# Nanobody variants against a FeoA-like protein

The target was a bacterial ferrous iron transporter FeoA-like domain-containing protein.

Target sequence: MNLDEAKKGQLIKVTRIKDDLTRMQAIRLGIAEGSVVTCREIVPAGPVVVARNKQEIAIGRSLARTISVEPY

Starting nanobody, numbered sequentially rather than by an antibody scheme: QVQLQESGGGLVQAGGSLRLSCTTSGRTSSISIVSWFRQAPGEEREFVGAIRLSGGSTYYADSVKGRFTISRDNAKNTFYLQMNSLKTEDTAVYYCAAFARIGSNEYLGLNYWGQGTQVTVSS

Folding the sequences together gives this model.
């Protein structure tokens, strides 16, 4: 499934970030393919917020649509 | 890099009104969305509403539509939540949050939270 389809509170594993630039930028924020994150918030008509450890990373819907995840 | 401080909470009777403020400081030019959330004791944190800074469009949870309004101060650093027709169910700690972009990527950023302000609606 795609990251934009996750639900608040869901524990998910990132399986693929297809775009190279996006993948490199996400790695700098601590999120890579294989990372397990919590879907912390879903802002209606806004970003999907994921959390790993103490950091919350906000991902816009169009980008979230391109990130593959699976339930963990 | 972005700090948020809520204020304006307090005790109000059901049917009354209250206006909350969220003052932003730090690297505020990167903020693209300001949101309000609330959490009652023992409950899950709940989305209330949001304002997109480009264009000023707003969005609200069904539970508050028509009663709550989000607006921005002309000075650009303060956001308001006007709460009308308050119900006892609106009792919660209210938080503002800001989505701030990192660099030129408009789709990737960090999320920052205020410390919260208590709203208590008595019958």
């Amino acid at each position: 499934m795609n990251l934009d389809e996750a639900k608040k509170g869901q524990l998910i594993k990132v399986t693929r970030i297809k775009d190279d630039l996006t993948r490199m930028q996400a790695i700098r924020l601590g999120i890579a393919e294989g990372s397990v994150v919590t879907c912390r918030e879903i802002v209606p008509a806004g970003p999907v917020v994921v959390a790993r450890n103490k950091q919350e990373i906000a991902i816009g819907r169009s980008l979230a649509r391109t990130i593959s995840v699976e339930p963990y | 890099q972005v700090q948020l401080q809520e204020s304006g909470g307090g005790l109000v009777q059901a049917g009354g009104s209250l206006r909350l403020s969220c003052t932003t400081s730090g690297r505020t030019s990167s903020i693209s969305i300001v949101s309000w959330f609330r959490q009652a004791p023992g409950e899950e944190r709940e989305f209330v509403g949001a304002i997109r800074l480009s264009g000023g469009s707003t969005y609200y949870a069904d539970s508050v539509k028509g009663r709550f309004t989000i607006s921005r101060d002309n000075a650009k650093n303060t956001f308001y939540l006007q709460m009308n027709s308050l119900k006892t169910e609106d009792t919660a700690v209210y938080y503002c949050a800001a989505f701030a972009r990192i660099g030129s990527n408009e789709y990737l950023g960090l999320n920052y939270w205020g410390q919260g302000t208590q709203v208590t609606v008595s019958s």

All structures and binding effects described here are model predictions, and experiments might show something different.

## 1. L110K

The CDR3 substitution L110K left predicted affinity essentially unchanged. Leu110 had rested against target Gln55, whereas lysine only grazed target Glu56 and Ala58, forming no salt bridge. Binder Asn111 lost its backbone hydrogen bond to Glu56, while binder Leu108 reached target Leu63. The starting nanobody remained the parent sequence.

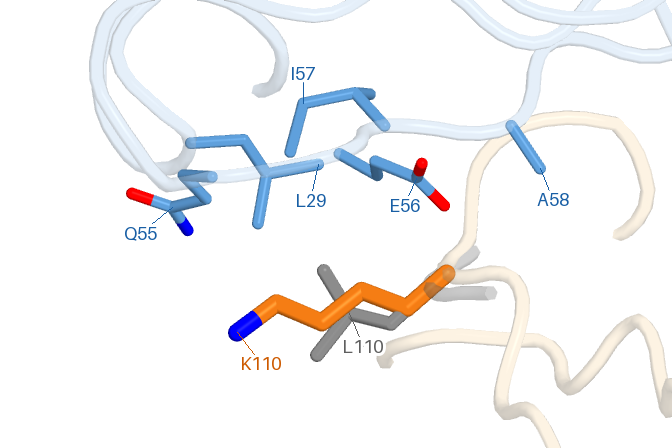
L110K, with the old side chain in gray, the new one in orange and target residues, including Gln55, Glu56 and Ala58, in blue. These views use one predicted model apiece and draw its polar contacts as dashes; only those that persist from model to model count as bonds in the text.

## 2. L110W

Predicted binding was also about the same with L110W, which was not kept. Tryptophan preserved the contact with target Gln55 and extended to target Leu29 and Ile57, and binder Leu108 again met target Leu63. Covering more hydrophobic surface from position 110 apparently offered little.

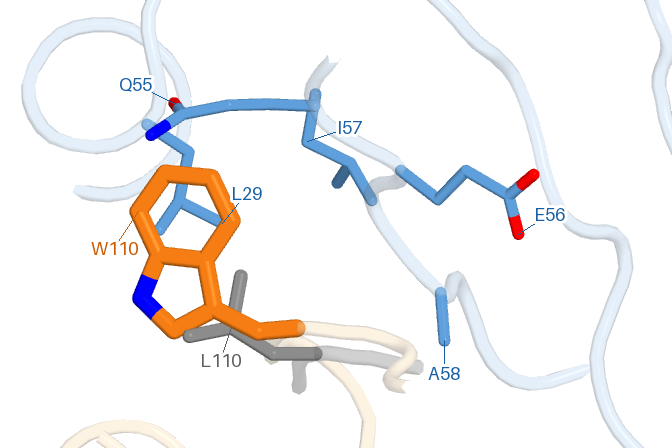
L110W beside target Leu29, Gln55 and Ile57.

## 3. Y107H and N111V

Together, Y107H and N111V in CDR3 increased predicted affinity. Like tyrosine, His107 made a backbone hydrogen bond to target Gly60 and lay against target Leu63, but it also hydrogen-bonded to Ser62 on the same helix. Val111 gave up asparagine's side-chain hydrogen bond to target Glu56, kept the backbone one, and added target Ala58 to its packing against Val49 and Glu56.

Valine plausibly suited these small nonpolar strand residues, although this variant did not separate the substitutions. Binder Arg45 also gained a salt bridge to Glu56. The variant became the parent sequence.

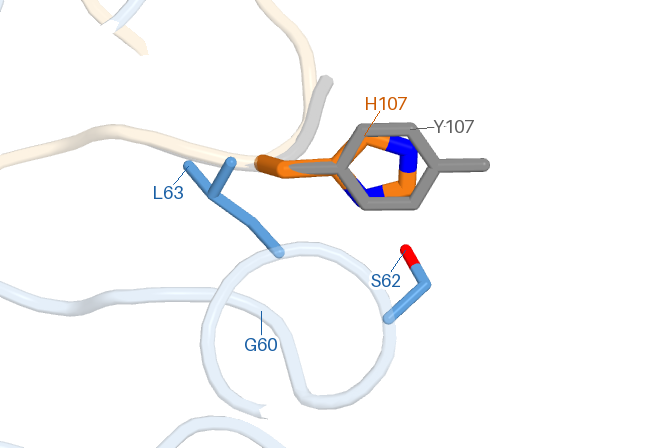
Y107H with target Gly60, Ser62 and Leu63.

## 4. H107S and L108H

Combining H107S and L108H in CDR3 caused a large predicted loss, and both were dropped. Ser107 held the backbone bond to target Gly60 but lost the hydrogen bond to target Ser62. His108 retained leucine's contacts with target Gln25, Leu29 and Leu63 and added a hydrogen bond to Gln25. Binder Val111 lost its backbone bond to target Glu56. The missing bonds, or a polar ring placed between target leucines, could have been responsible.

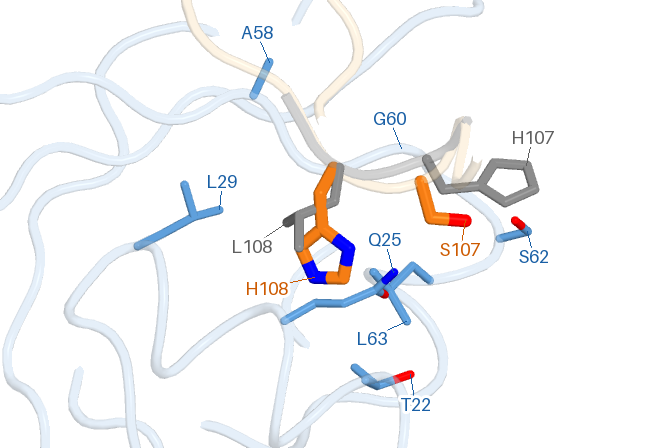
H107S and L108H near target Gln25, Leu29, Gly60, Ser62 and Leu63.

## 5. F99W and I102L

Predicted binding was much weaker with the CDR3 pair F99W and I102L, so the parent sequence stayed. Trp99 lay on target Val43, Pro47 and Val49 as phenylalanine had, and Leu102 still touched target Leu29. Only the packing of binder Arg45 against target Glu41 disappeared. These contacts did not explain so large a loss.

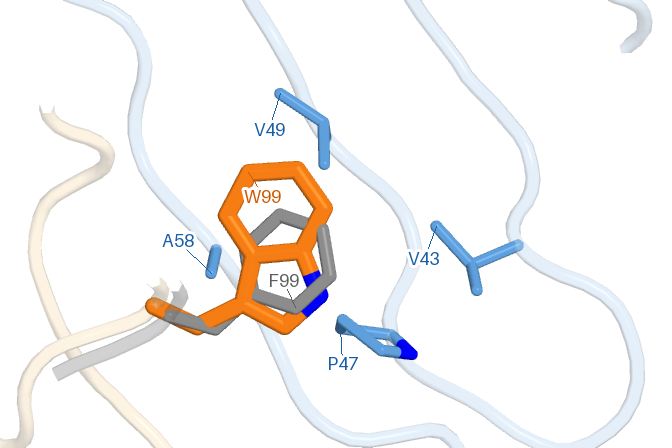
F99W against target Val43, Pro47, Val49 and Ala58.

## 6. N105Y and L110F

N105Y with L110F, both in CDR3, decreased predicted affinity, and neither was retained. Asn105 had hydrogen-bonded to target Gln25; tyrosine instead bonded to Thr22 and leaned on Leu21 and Gln25 of the target. Phe110 added target Leu29 and Ile57 to the existing Gln55 contact, while binder His107 lost its bond to target Ser62. The extra aromatic packing may not have compensated for the displaced hydrogen bonds.

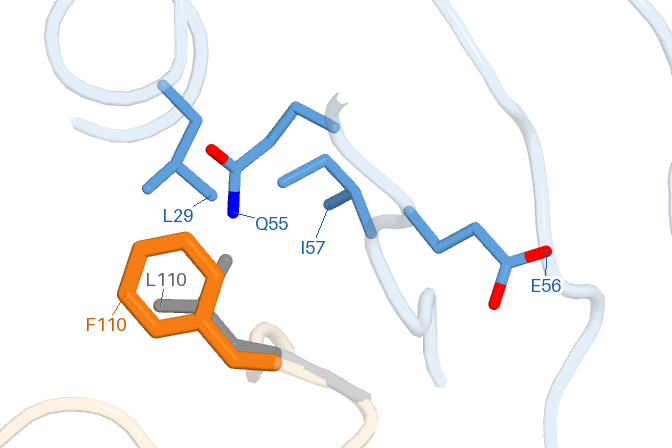
L110F with target Leu29, Gln55, Glu56 and Ile57.

## 7. L110K

In the parent sequence carrying His107 and Val111, L110K gave a predicted gain and was carried forward. Leucine's packing on target Gln55 gave way to glancing contacts along target residues Gln55 to Ala58, and binder Val111 lost its backbone bond to Glu56.

The contacts did not account for the gain. Lysine might suit an exposed position near acidic Glu56, but the same substitution had been neutral in variant 1, so any benefit appeared to depend on the surrounding sequence.

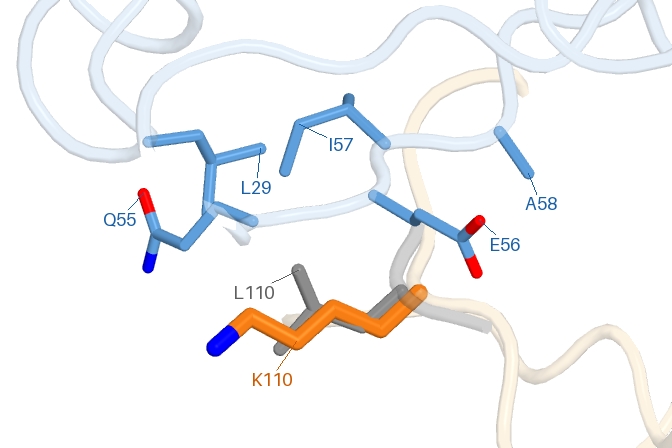
L110K alongside target Gln55, Glu56, Ile57 and Ala58.

## 8. H107Y

The reversion H107Y weakened predicted binding, and histidine was kept. Tyrosine maintained the backbone bond to target Gly60 and the contact with target Leu63, but made no hydrogen bond to target Ser62. The loss came even though binder Val111 recovered its backbone bond to target Glu56. This variant isolated position 107 and supported a contribution from histidine itself, probably through Ser62.

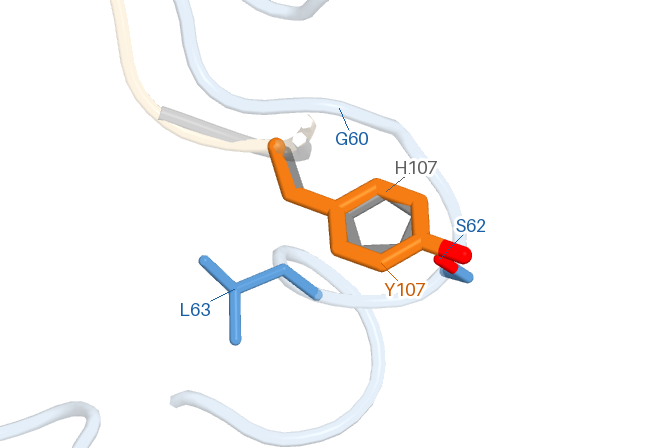
H107Y next to target Gly60, Ser62 and Leu63.

## 9. G109L

Predicted affinity increased with G109L in CDR3, which joined the parent sequence. Glycine had offered only a backbone hydrogen bond to target Ala58. Leucine preserved it and laid a side chain over target Pro47 and Ala58, probably filling nonpolar space that glycine had left open.

Elsewhere, binder Ile33 reached Pro47 and binder Trp113 regained contact with target Glu41, while binder Asn105 and Val111 lost some packing.

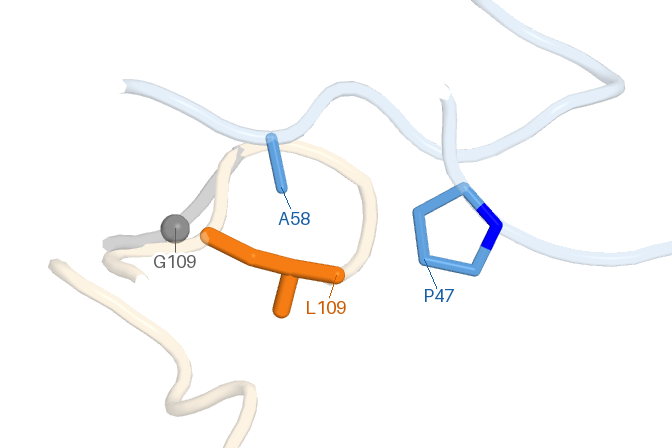
G109L with target Pro47 and Ala58.

## 10. Y59F and L108Q

Y59F in CDR2 plus L108Q in CDR3 sharply decreased predicted affinity, and the pair was discarded. Tyr59 had only brushed target Pro44, whereas phenylalanine settled against target Val43 and Pro44. Gln108 hydrogen-bonded to target Gln25 but lost leucine's contacts with target Leu29 and Leu63, and binder Val111 left target Val49. Lost hydrophobic packing at 108 seemed the likelier cause, though it was not tested alone.

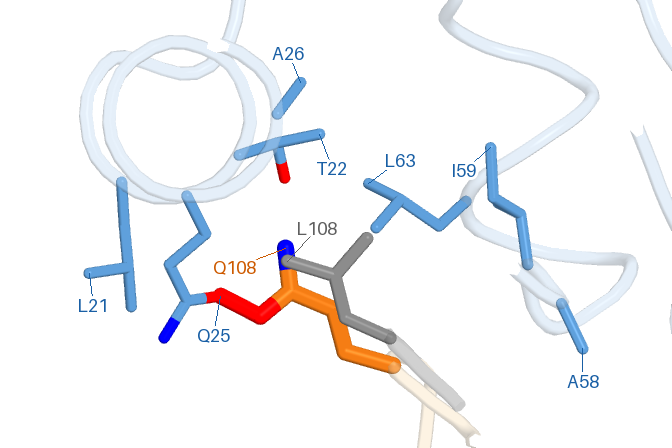
L108Q among target Thr22, Gln25, Ile59 and Leu63.

## 11. Y59L

Y59L made no appreciable difference to predicted binding, and Tyr59 was retained. Leucine sat more closely against target Pro44 than tyrosine had. Firmer contact between this CDR2 position and the target loop therefore seemed to add little.

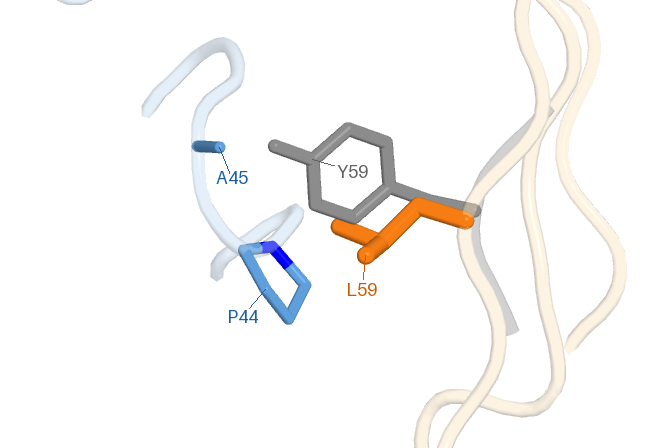
Y59L near target Pro44 and Ala45.

## 12. V111F

A large predicted loss followed V111F, which was not adopted. Phenylalanine kept valine's contact with target Val49 and reached target Glu41. However, the binder's framework residue Trp113 lost both its packing on Glu41 and its hydrogen bond to target Glu56. The larger ring probably crowded Trp113 away from the target strands.

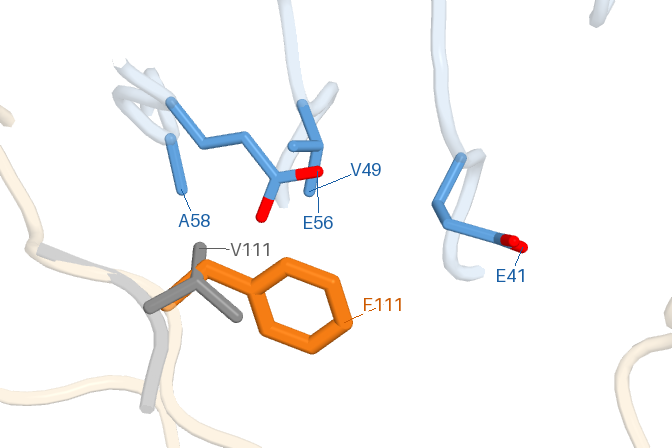
V111F among target Glu41, Val49, Glu56 and Ala58.

## 13. H107N and V111Y

With H107N and V111Y, predicted binding was far weaker, leaving the parent sequence unchanged. Asn107 reproduced histidine's interactions with target Gly60, Ser62 and Leu63. Tyr111 still touched target Val49, but binder Trp113 again lost its hold on target Glu41 and Glu56. The resemblance to V111F pointed to aromatic bulk at 111, without excluding a cost from Asn107.

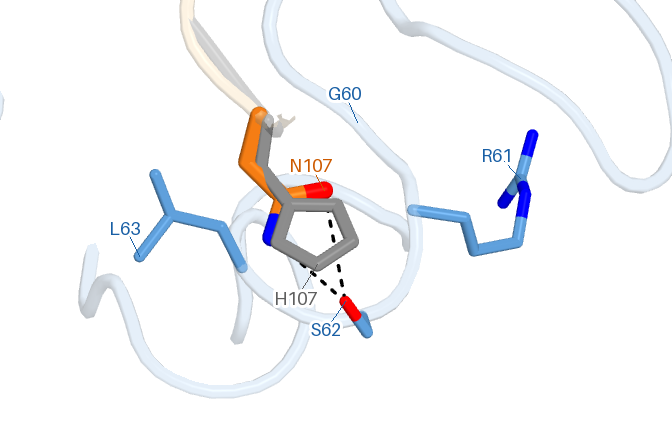
H107N with target Gly60, Arg61, Ser62 and Leu63.

## 14. N105D

N105D decreased predicted affinity and was set aside. Asn105 had hydrogen-bonded to target Gln25, whereas aspartate made no lasting contact with the target. The side chains are similar in size, so the loss plausibly came from replacing a neutral amide, which can donate a hydrogen bond, with a carboxylate that cannot and is costlier to remove from water.

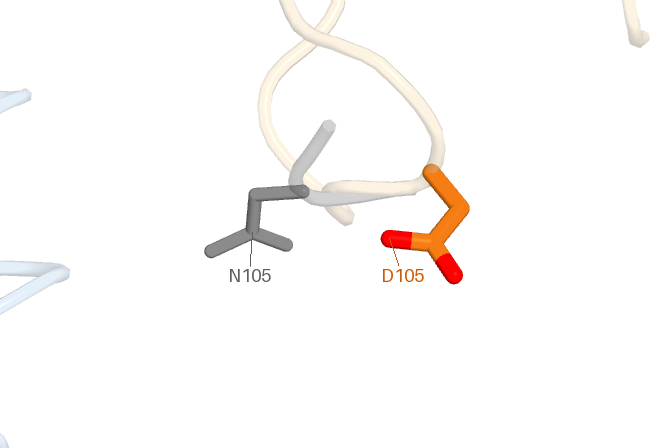
N105D, with the earlier binder superposed on the new pose and no target residue near enough to draw.

## 15. L108S and L109Y

L108S combined with L109Y produced a large predicted loss, and both leucines stayed. Ser108 touched target Ile57 in place of Gln25, Leu29 and Leu63. Tyr109 kept the packing on target Pro47 and Ala58 and the backbone bond to Ala58.

Binder Ile102, Asn105 and His107 also lost their respective interactions with target Leu29, Gln25 and Ser62. This suggested that Leu108 helped seat CDR3 against the helices, although Tyr109 could also have shifted the loop.

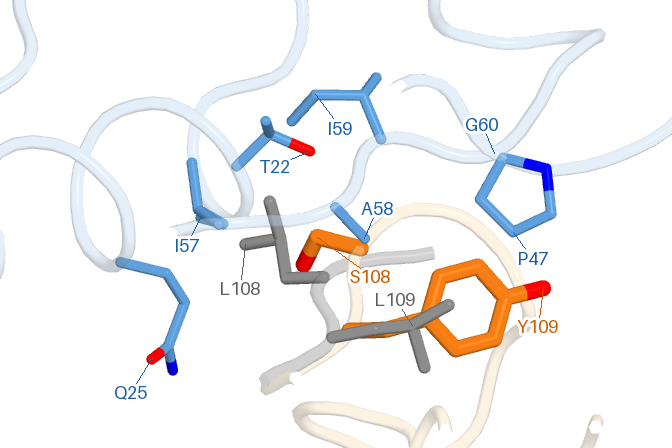
L108S and L109Y near target Gln25, Pro47, Ile57 and Ala58.

## 16. F99V and L108I

Predicted affinity decreased greatly with F99V and L108I, and neither was kept. Phe99 had spanned target Val43, Pro47, Val49 and Ala58, of which valine reached only Pro47. Ile108 held target Gln25 and Leu63 but lost Leu29, and binder Arg45 and Trp113 no longer packed against target Glu41. Either the smaller side chain at 99 or the altered branching at 108 could have loosened the fit.

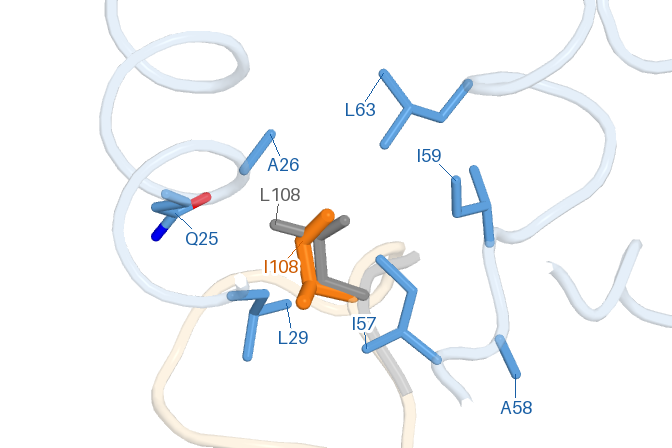
L108I among target Gln25, Leu29, Ile57 and Leu63.

## Final design and target preferences

The best design was variant 9, carrying Y107H, G109L, L110K and N111V. Its predicted binding was much stronger than that of the starting nanobody, and its interface was modelled with confidence.

Final sequence: QVQLQESGGGLVQAGGSLRLSCTTSGRTSSISIVSWFRQAPGEEREFVGAIRLSGGSTYYADSVKGRFTISRDNAKNTFYLQMNSLKTEDTAVYYCAAFARIGSNEHLLKVYWGQGTQVTVSS

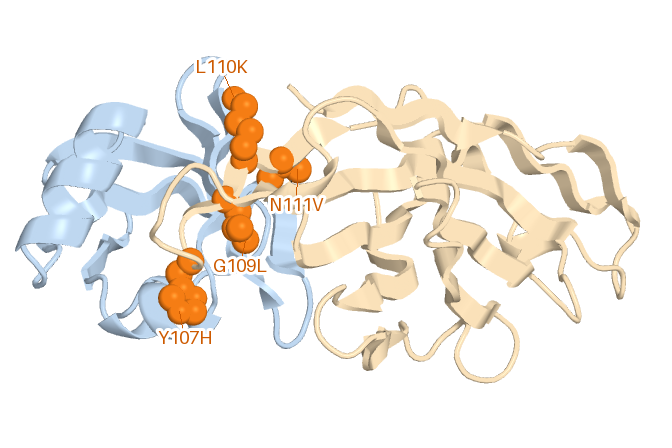
The whole final complex, with the target in pale blue, the binder in pale orange and side chains that differ from the start as orange spheres.

The predictions favored a CDR3 that combined fitted hydrophobic side chains with backbone hydrogen bonds to target Ala58 and Gly60. Binder Phe99, Leu109 and a compact Val111 covered the target's nonpolar patch of Val43, Pro47, Val49 and Ala58. Against the target helices, the preference was for leucine at 108, touching Leu29 and Leu63, with Asn105 and His107 supplying hydrogen bonds to target Gln25 and Ser62. Lysine was favored at 110 only once His107 and Val111 were present.

Outside CDR3, binder Phe37, Arg45 and Trp113 gathered around target Glu41, while binder Phe47 and Arg52 engaged the target loop at Pro44 and Ala45. Binder position 59 tolerated leucine.

The predictions argued against aromatic residues at 111, aspartate at 105 and tyrosine at 107, and showed no benefit from extra bulk at 110. Every variant replacing Phe99 or Leu108 brought a large predicted loss, though always alongside another substitution, so keeping both was the better-supported choice.